# A minibinder at the helices and strand edge of a TRCF domain

An arginine stands out in this site on the TRCF domain-containing protein of Enterobacteriaceae. It projects from a helix between a leucine-rich surface and an exposed β-strand edge, within hydrogen-bonding reach of the binder's backbone. All structures and binding changes described here are a computational model's predictions, not observations.

Target: DELNDLRTELVDRFGTLPDAGRFLLASATIRLEAEKLGIKRIEAHEQGGFIEFGEKHKVSPNFLISLLQNQPKTFRLDGPVRLKFVHDLSERVTRIEFIKQLLRDCADNLLEA

Starting binder, 76 residues: MDKEEKKEIAKLLAKILKINFGGPPYVNLGDEYGYSEDPIKGELSDLAEELFNYEEDVDVDEFVELVFKYYEEELQ

The predicted pose of the binder on its target:
């Protein structure tokens, strides 16, 4: 909500934001979604990255298992708390959209109480 | 753009930087402009150059330092 206000003010002043502004806002959006999900760290680079889950994260273990089973070339475990992913993320827009979509999928598969 | 507008924009960007980098969760999406130790400066410099590319080159460095001044205040 605070981020939406900031985005609106930037767009009001500058119209269409340059790519660097859009990426900065997208990164902020990703951080806020990660916080809601209990994710401790996300790292992504040109060939993949990982998500590190916190102790009280909200993502369903069954969903995480389904990723590993259904997309084993893309997803794997990297230790007890990291979901590693491998994908061509050399384009920054693709990298951001990959992470946004992964977080949306996590948010659609929350752990019940 | 006058001096007061620059301050308002700098404060707005500082708040966005705090959302991005003000503590956990830690999100690193890479740094296209150098080694990743200081990705914040790369992103901010790119944005400032594009926002102020019709103005004097000196304004970009000054603006970036102003944003970091407010960002450090936000961290307190």
């Amino acid at each position: 909500d605070e981020l939406n206000d900031l985005r609106t003010e930037l767009v009001d002043r500058f119209g269409t934001l340059p790519d660097a502004g859009r990426f900065l806002l997208a990164s902020a959006t990703i951080r806020l979604e990660a916080e809601k999900l209990g994710i401790k760290r996300i790292e992504a680079h040109e060939q993949g990255g990982f998500i590190e889950f916190g102790e009280k994260h909200k993502v369903s273990p069954n969903f995480l298992i389904s990723l590993l089973q259904n997309q084993p070339k893309t997803f794997r475990l990297d230790g007890p708390v990291r979901l590693k992913f491998v994908h061509d993320l050399s384009e920054r827009v693709t990298r951001i959209e990959f992470i946004k979509q992964l977080l949306r999928d996590c948010a659609d598969n929350l752990l019940e109480a | 753009m006058d001096k007061e507008e620059k301050k308002e924009i700098a404060k707005l960007l500082a708040k966005i930087l705090k959302i991005n980098f003000g503590g956990p969760p830690y999100v690193n999406l890479g740094d296209e402009y150098g080694y990743s130790e200081d990705p914040i400066k790369g992103e901010l410099s790119d944005l400032a150059e594009e926002l102020f590319n019709y103005e004097e080159d000196v304004d970009v460095d000054e603006f970036v330092e102003l944003v970091f001044k407010y960002y450090e205040e936000e961290l307190q």

The binder lays its first helix across the target's leucines, loops past that arginine, Arg31, and pairs a short strand with target Lys40 to Ala44. Its second helix lies near target Pro18 and Arg92. Each trial changes several binder residues in the parent, the best design so far, so individual contributions can only be inferred.

## The first helix and the strand edge

Trial 1 makes L12G+L13V+I16R+E43R, and predicted binding is far weaker. The model cannot place this variant reliably. In the parent, binder Leu12, Leu13 and Ile16 cover target Leu6, Leu10, Leu24 and Leu25, while Glu43 pairs with target Arg92. The changes probably strip that greasy cover, push a charge into it and set arginine against arginine.

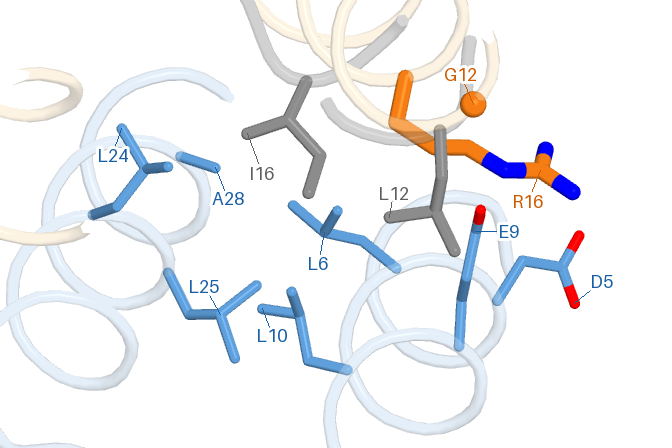
I16R and L12G near target Leu6, Leu10 and Leu24, with old side chains gray, new ones orange and target residues blue. Dashes in these pictures mark polar contacts in a single prediction; a bond that most other predictions lack is treated as absent in the text.

Trial 2, I9F+N20L+Y26K+E50D, is predicted to strengthen binding and becomes the parent. Binder Leu20 gives up the asparagine's hydrogen bonds but still rests on target Ser27 and Ala28, suggesting that a nonpolar side chain serves well here. Phe9 keeps target Phe14 and exchanges Arg13 for Leu10 and Leu17. Lys26 loses the tyrosine's contact with target Arg41 but preserves the strand pairing, and Asp50 stays against target Pro18.

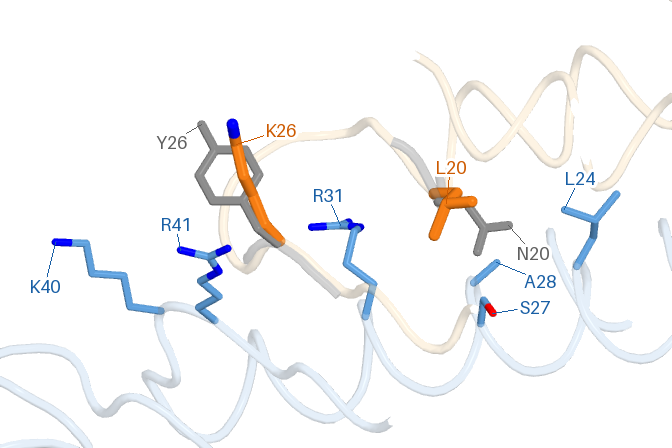
N20L and Y26K beside target Ser27, Ala28, Lys40 and Arg41.

In trial 3, E5N+K26R+E32S is predicted to be neutral, and the parent stays. Binder Ser32 replaces a like-charge approach to target Glu46 with hydrogen bonds, while Arg26 brings its positive charge close to target Arg41. These effects may cancel, or both may be small. Binder position 5 remains peripheral.

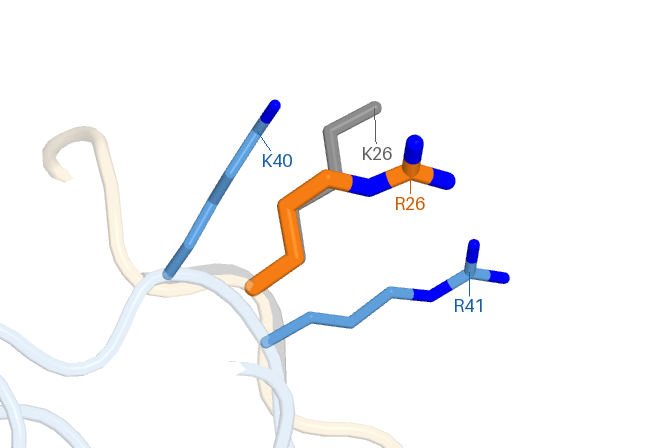
K26R next to target Lys40 and Arg41.

## The loops and their neighboring helices

With G22Y+P25I+L29A+D46Y in trial 4, predicted affinity is much lower. No dependable complex emerges, so only the old contacts can guide us. Binder Pro25 nestles among target Arg31, Ala34, Glu35, Ile39 and Lys40, and Leu29 touches target Phe23, Ser27 and Ala44. Replacing both, along with a loop glycine, plausibly disturbs the strand from either end.

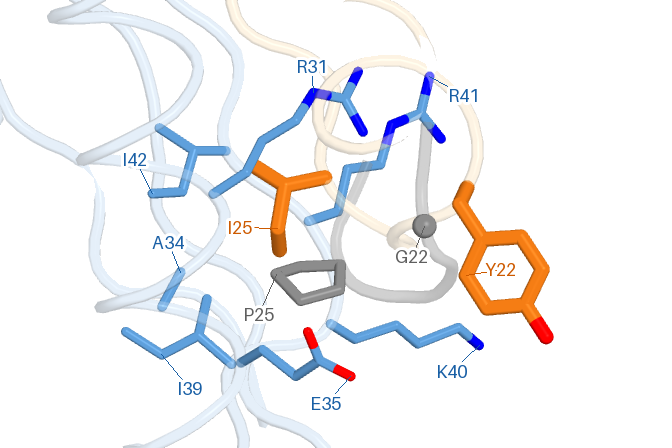
P25I and G22Y near target Arg31, Ala34, Glu35 and Lys40.

Trial 5 tries E5W+I19E+P24Y+E43N, which is predicted to diminish binding sharply. Binder Ile19 had packed against target Glu2, Leu3, Ala28 and Leu32; glutamate abandons that packing and brings a like charge near Glu2. Asn43 also loses the salt bridge to target Arg92. The new aromatics find partners, Trp5 on target Arg13 and Phe14 and Tyr24 on target Lys40, but apparently cannot compensate.

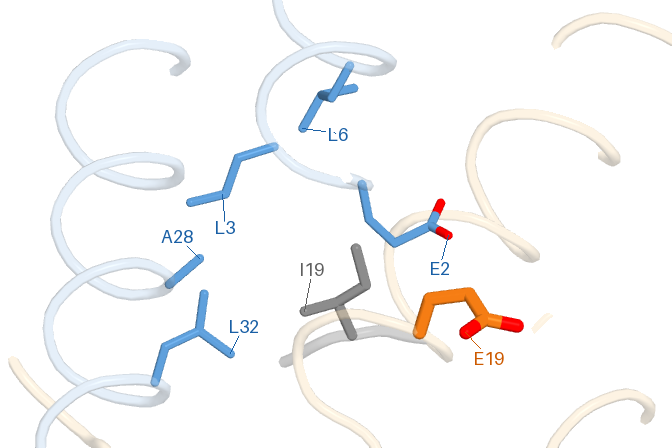
I19E among target Glu2, Leu3, Ala28 and Leu32.

For trial 6, M1V+L12R+D31W+D50L, predicted binding is weaker. Binder Arg12 forms a salt bridge with target Glu9 but leaves Leu10, and Trp31 forfeits the aspartate's bridges to target Arg92 and Arg95. Leu50 reaches target Phe14, yet binder residues 1 and 9 lose it. The new ion pair seems a poor exchange for what is lost.

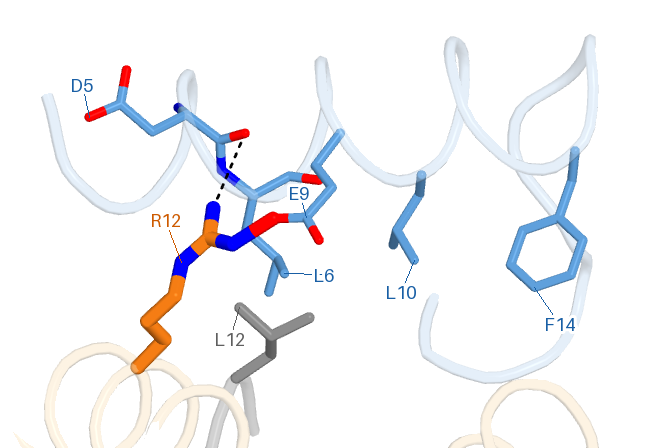
L12R beside target Asp5, Leu6, Glu9 and Leu10.

Trial 7, E5N+P25L+N28M, is predicted to be deleterious. The side-chain contacts do not explain it: binder Leu25 keeps the proline's partners and adds target Arg41, while Met28 holds the strand pairing and touches target Glu43. Binder Pro24 does lose its backbone hydrogen bond to target Arg31, so perhaps the ring at position 25 helps shape the loop.

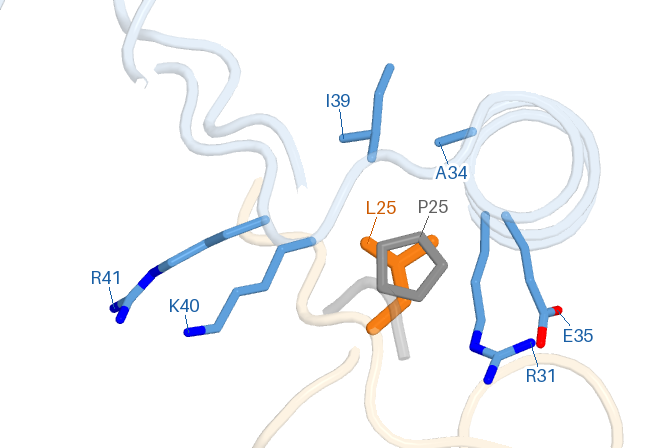
P25L against target Arg31, Ala34, Glu35 and Arg41.

Trial 8 brings E5R+E8D+K26G+L29E and is predicted to weaken binding greatly. The binder's placement becomes uncertain. Glutamate at 29 would put a charge where leucine met target Phe23 and Ala44, glycine at 26 could loosen the strand, and the shorter Asp8 might miss its salt bridge to target Arg13.

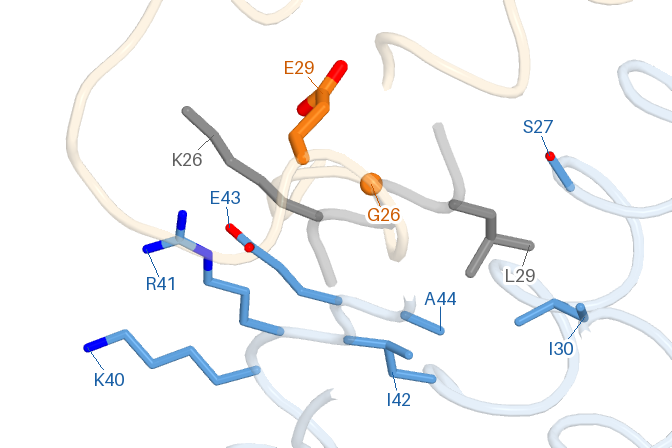
L29E and K26G, with the variant laid onto the parent's pose, near target Ser27, Lys40 and Ala44.

In trial 9, I16V+P25G+S36L+Y71A gives a lower predicted affinity. Binder Gly25 only grazes the surface that proline filled, and Gly23 loses its backbone bond to target Arg31, making the loop a likely cause. Val16 stays on hydrophobic ground, touching target Leu3, Leu6 and Leu25. Positions 36 and 71 have no lasting target contact, though they could affect the binder's fold.

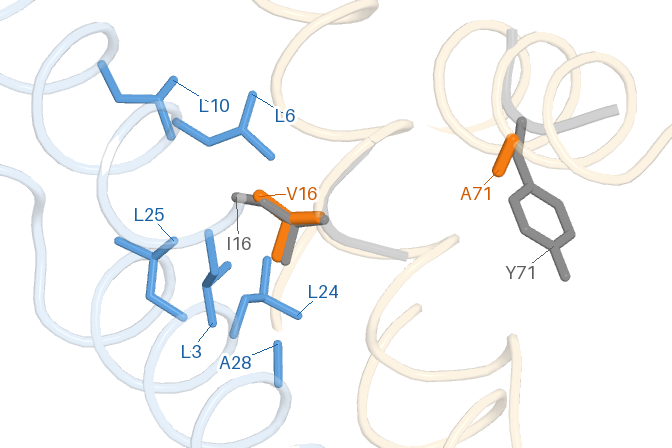
I16V and Y71A, with target Leu3, Leu6, Leu24 and Leu25 drawn.

Trial 10 combines G23D+K26I+D50L, and predicted binding is much weaker. Without a trustworthy model of the complex, the cause stays open. In the parent, the backbone of binder Gly23 hydrogen-bonds to target Arg31, and aspartate may not adopt the same turn. Leu50 also removes a charge from beside target Pro18.

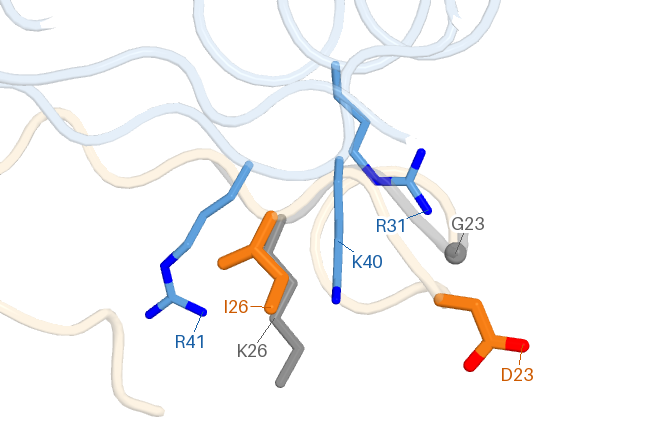
K26I and G23D near target Arg31, Lys40 and Arg41.

## Around Arg92, Arg95 and the ends of the strand

Trial 11, M1A+D31N+E43D+D46E, leaves predicted affinity essentially unchanged, and the parent is retained. Binder Asp43 preserves the salt bridge to target Arg92. Asn31 loses its bridges, but also its proximity to the like-charged target Glu46, and makes a backbone hydrogen bond with target Arg95. Glu46 of the binder gains target Ala20, while Ala1 lets go of target Phe14, a contact that appears dispensable.

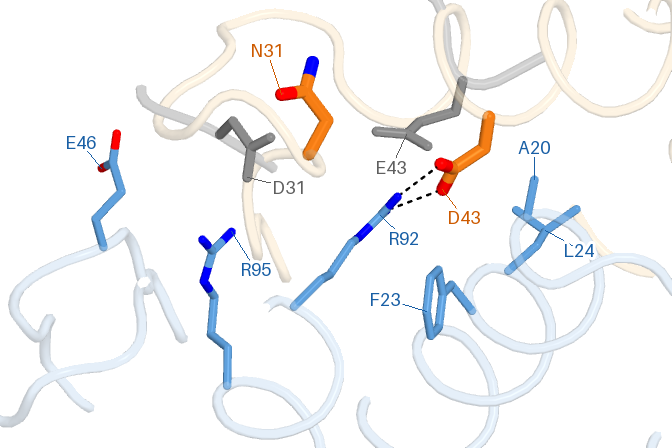
E43D and D31N near target Glu46, Arg92 and Arg95.

The L20T+P25E+V27W combination of trial 12 is predicted to diminish binding. Binder Glu25 retains only target Lys40, and Trp27 shifts from target Ile30 toward Ala34 and Ile42. Thr20 gains hydrogen bonds, including a backbone one to target Arg31, but binder residues 19, 23 and 24 lose theirs to that arginine. The loop appears to be pulled out of position.

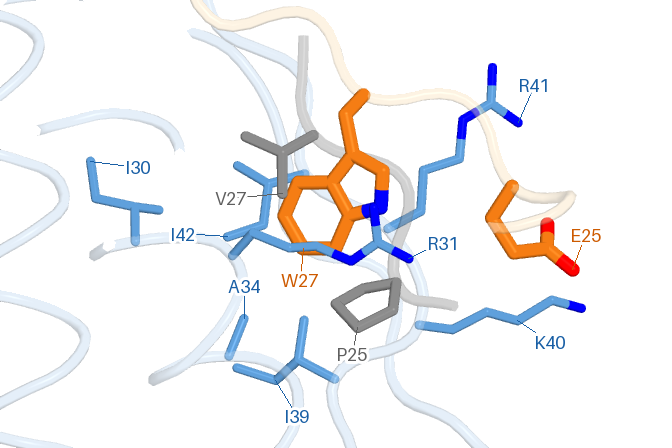
V27W and P25E by target Ile30, Arg31, Ala34 and Lys40.

Trial 13 makes M1G+L29A+L44V+L47I and is predicted to weaken binding. Binder Ala29 makes backbone bonds with target Arg92 and Arg95 but cannot reach Phe23, Ser27 or Ala44. Ile47 moves from target Pro18 toward Ala20, and Leu51 leaves Pro18 too, while Gly1 and Val44 make no lasting contact. Thinner hydrophobic packing is a reasonable explanation.

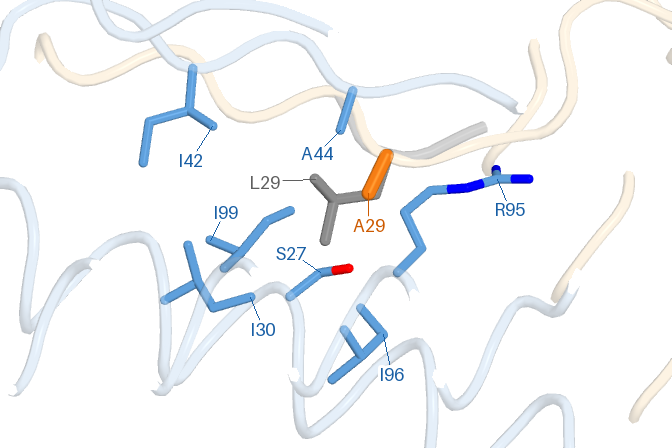
L29A amid target Ser27, Ile30, Ala44 and Arg95.

With I19F+P25R+D31R+L44F in trial 14, predicted affinity is far lower. The model finds no convincing docking arrangement. Binder Arg25 would lie beside target Arg31 and Lys40, and the new arginine at binder position 31 would face target Arg92 and Arg95, inviting repulsion at both places. Phe19 may also be too bulky between target Leu3 and Leu32.

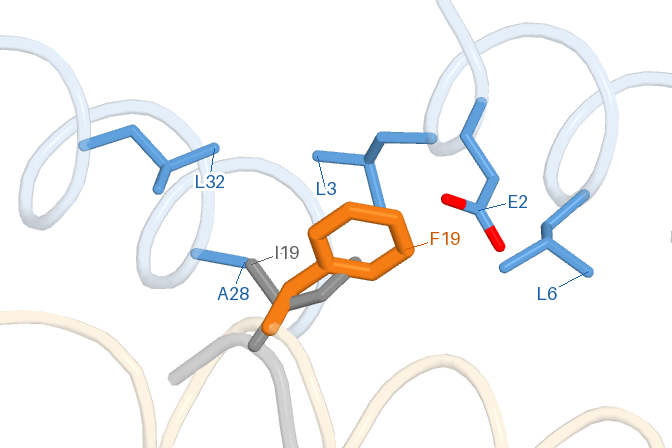
I19F near target Leu3, Ala28 and Leu32.

Trial 15, E5D+E8K+E43R, is predicted to be strongly deleterious. Binder Arg43 still touches target Phe23 but loses the bridge to Arg92, now a like charge. Lys8 switches from target Arg13 to Glu9, and Asp5 takes over Arg13. Despite those new pairs, binder Leu12, Lys15 and Ile19 lose target Leu10, Leu6 and Leu3 respectively, suggesting that the first helix shifts.

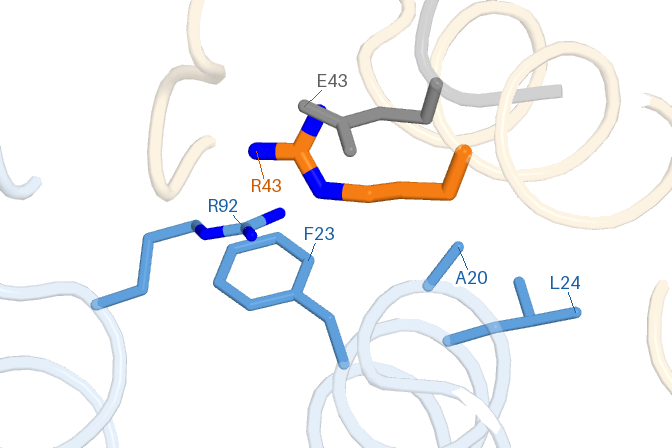
E43R beside target Phe23 and Arg92.

## The hydrophobic surfaces and the strand's side chains

Trial 16 introduces I16V+G30A+E43I, which is predicted to boost binding and is carried forward as the parent. Binder Ile43 packs against target Ala20 and Phe23, while Asp46 takes over the bridge to target Arg92, so hydrophobic contact apparently comes without sacrificing charge pairing. Val16 adds target Leu6 to Leu24 and Leu25, and Ala30 moves its backbone bond from target His45 to Arg95. Val16 was also in trial 9, where its companions may explain the loss.

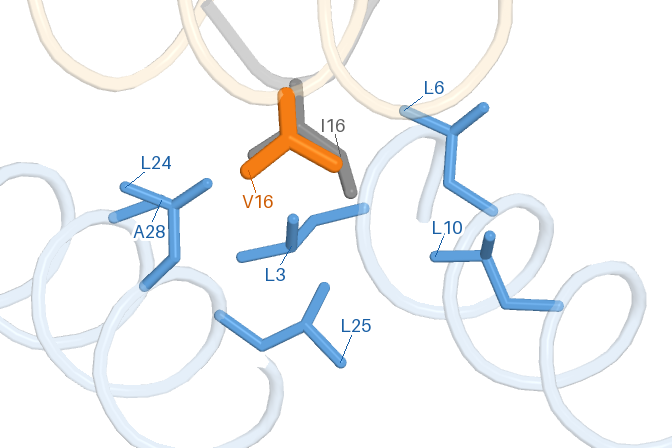
I16V among target Leu6, Leu24 and Leu25.

In trial 17, F9I+L12E+L20H+I43E makes predicted binding far weaker. Binder Ile9 and Glu12 both lose target Leu10, and Glu43 regains target Arg92 while giving up Ala20. His20 hydrogen-bonds to the backbone of target Leu24, as the original asparagine did. Again, added polar bonds do not seem to repay lost hydrophobic cover.

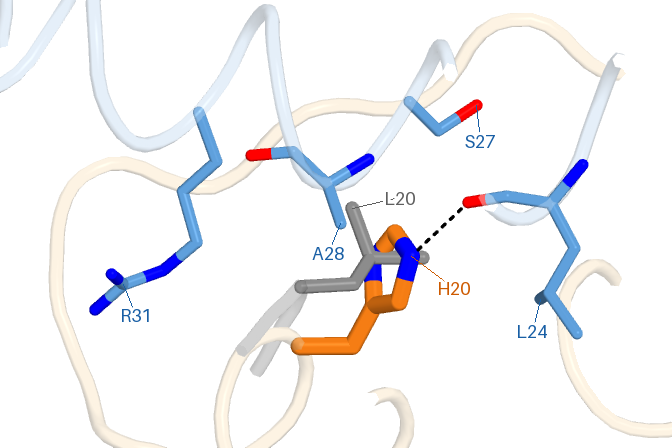
L20H by target Leu24, Ser27 and Ala28.

For trial 18, F21L+K26I+Y33P+L51V, predicted affinity is higher, and this variant becomes the parent. Binder Ile26 keeps the strand pairing and packs on target Arg41; a β-branched, uncharged residue plausibly suits a strand beside a basic surface. Its presence here suggests that it was not, by itself, the problem in trial 10. Leu21 still only brushes target Arg31, Val51 keeps target Pro18, and Pro33 drops the tyrosine's contact with target His45.

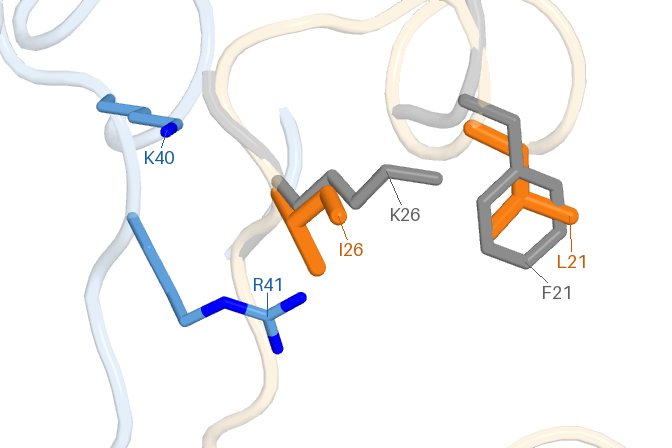
K26I and F21L, with target Lys40 and Arg41 drawn.

Trial 19, E5R+L20M+V27F, is predicted to weaken binding substantially, so the parent stands. The contacts offer little explanation, since they mostly grow: binder Arg5 bonds to the backbone of target Arg13, Met20 adds target Leu24, and Phe27 adds target Ser27 and Ile42. Binder Leu17 does lose target Leu24. As with tryptophan earlier, a large ring at 27 may crowd the space by target Ile30 and Arg31.

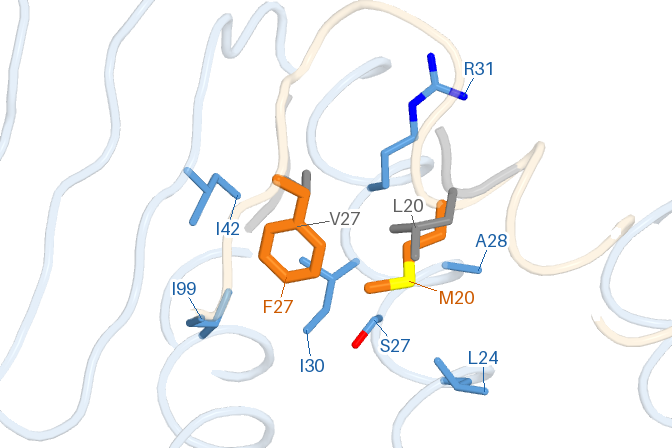
V27F and L20M near target Leu24, Ser27, Ile30 and Arg31.

## What this target wants

The best design is that of trial 18, which accumulates the changes of trials 2, 16 and 18. Its modelled interface is confident, and its predicted binding is far stronger than the starting binder's.

Final binder: MDKEEKKEFAKLLAKVLKILLGGPPIVNLADEPGYSEDPIKGILSDLAEDVFNYEEDVDVDEFVELVFKYYEEELQ

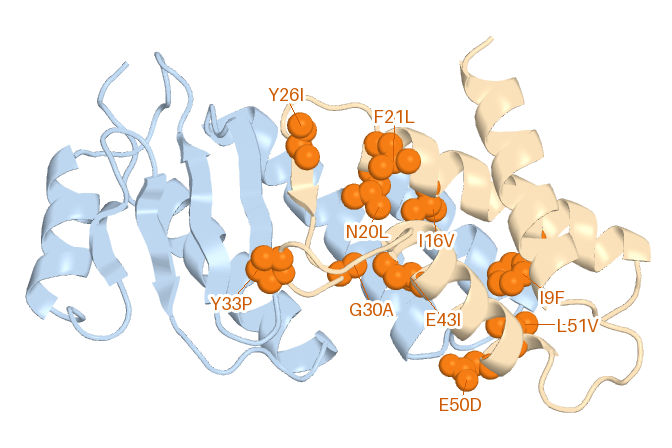
The final complex, with the target pale blue, the binder pale orange and side chains that differ from the start as orange spheres.

The predictions favor a nonpolar first helix: binder Phe9, Leu12, Val16, Ile19 and Leu20 over the target's leucines, Phe14 and Ala28. They favor keeping the glycines and prolines of the loop around target Arg31, especially Pro25, since every variant replacing it is predicted to bind more weakly. The strand does best with its backbone paired to target Lys40, Ile42 and Ala44, with Ile26 against target Arg41, a compact Val27, and Leu29 just beyond. On the second helix, the preferred arrangement is Ile43 against target Ala20 and Phe23, Leu47 on target Pro18, and an acid such as Asp46 facing target Arg92.

The designs that fare worse in these predictions point to what to avoid: charges at binder positions 12, 16, 19 or 29, aromatic bulk at 27, and positive side chains facing target Arg92 and Arg95. Because the changes came in groups, these preferences remain inferences, best supported where several trials agree.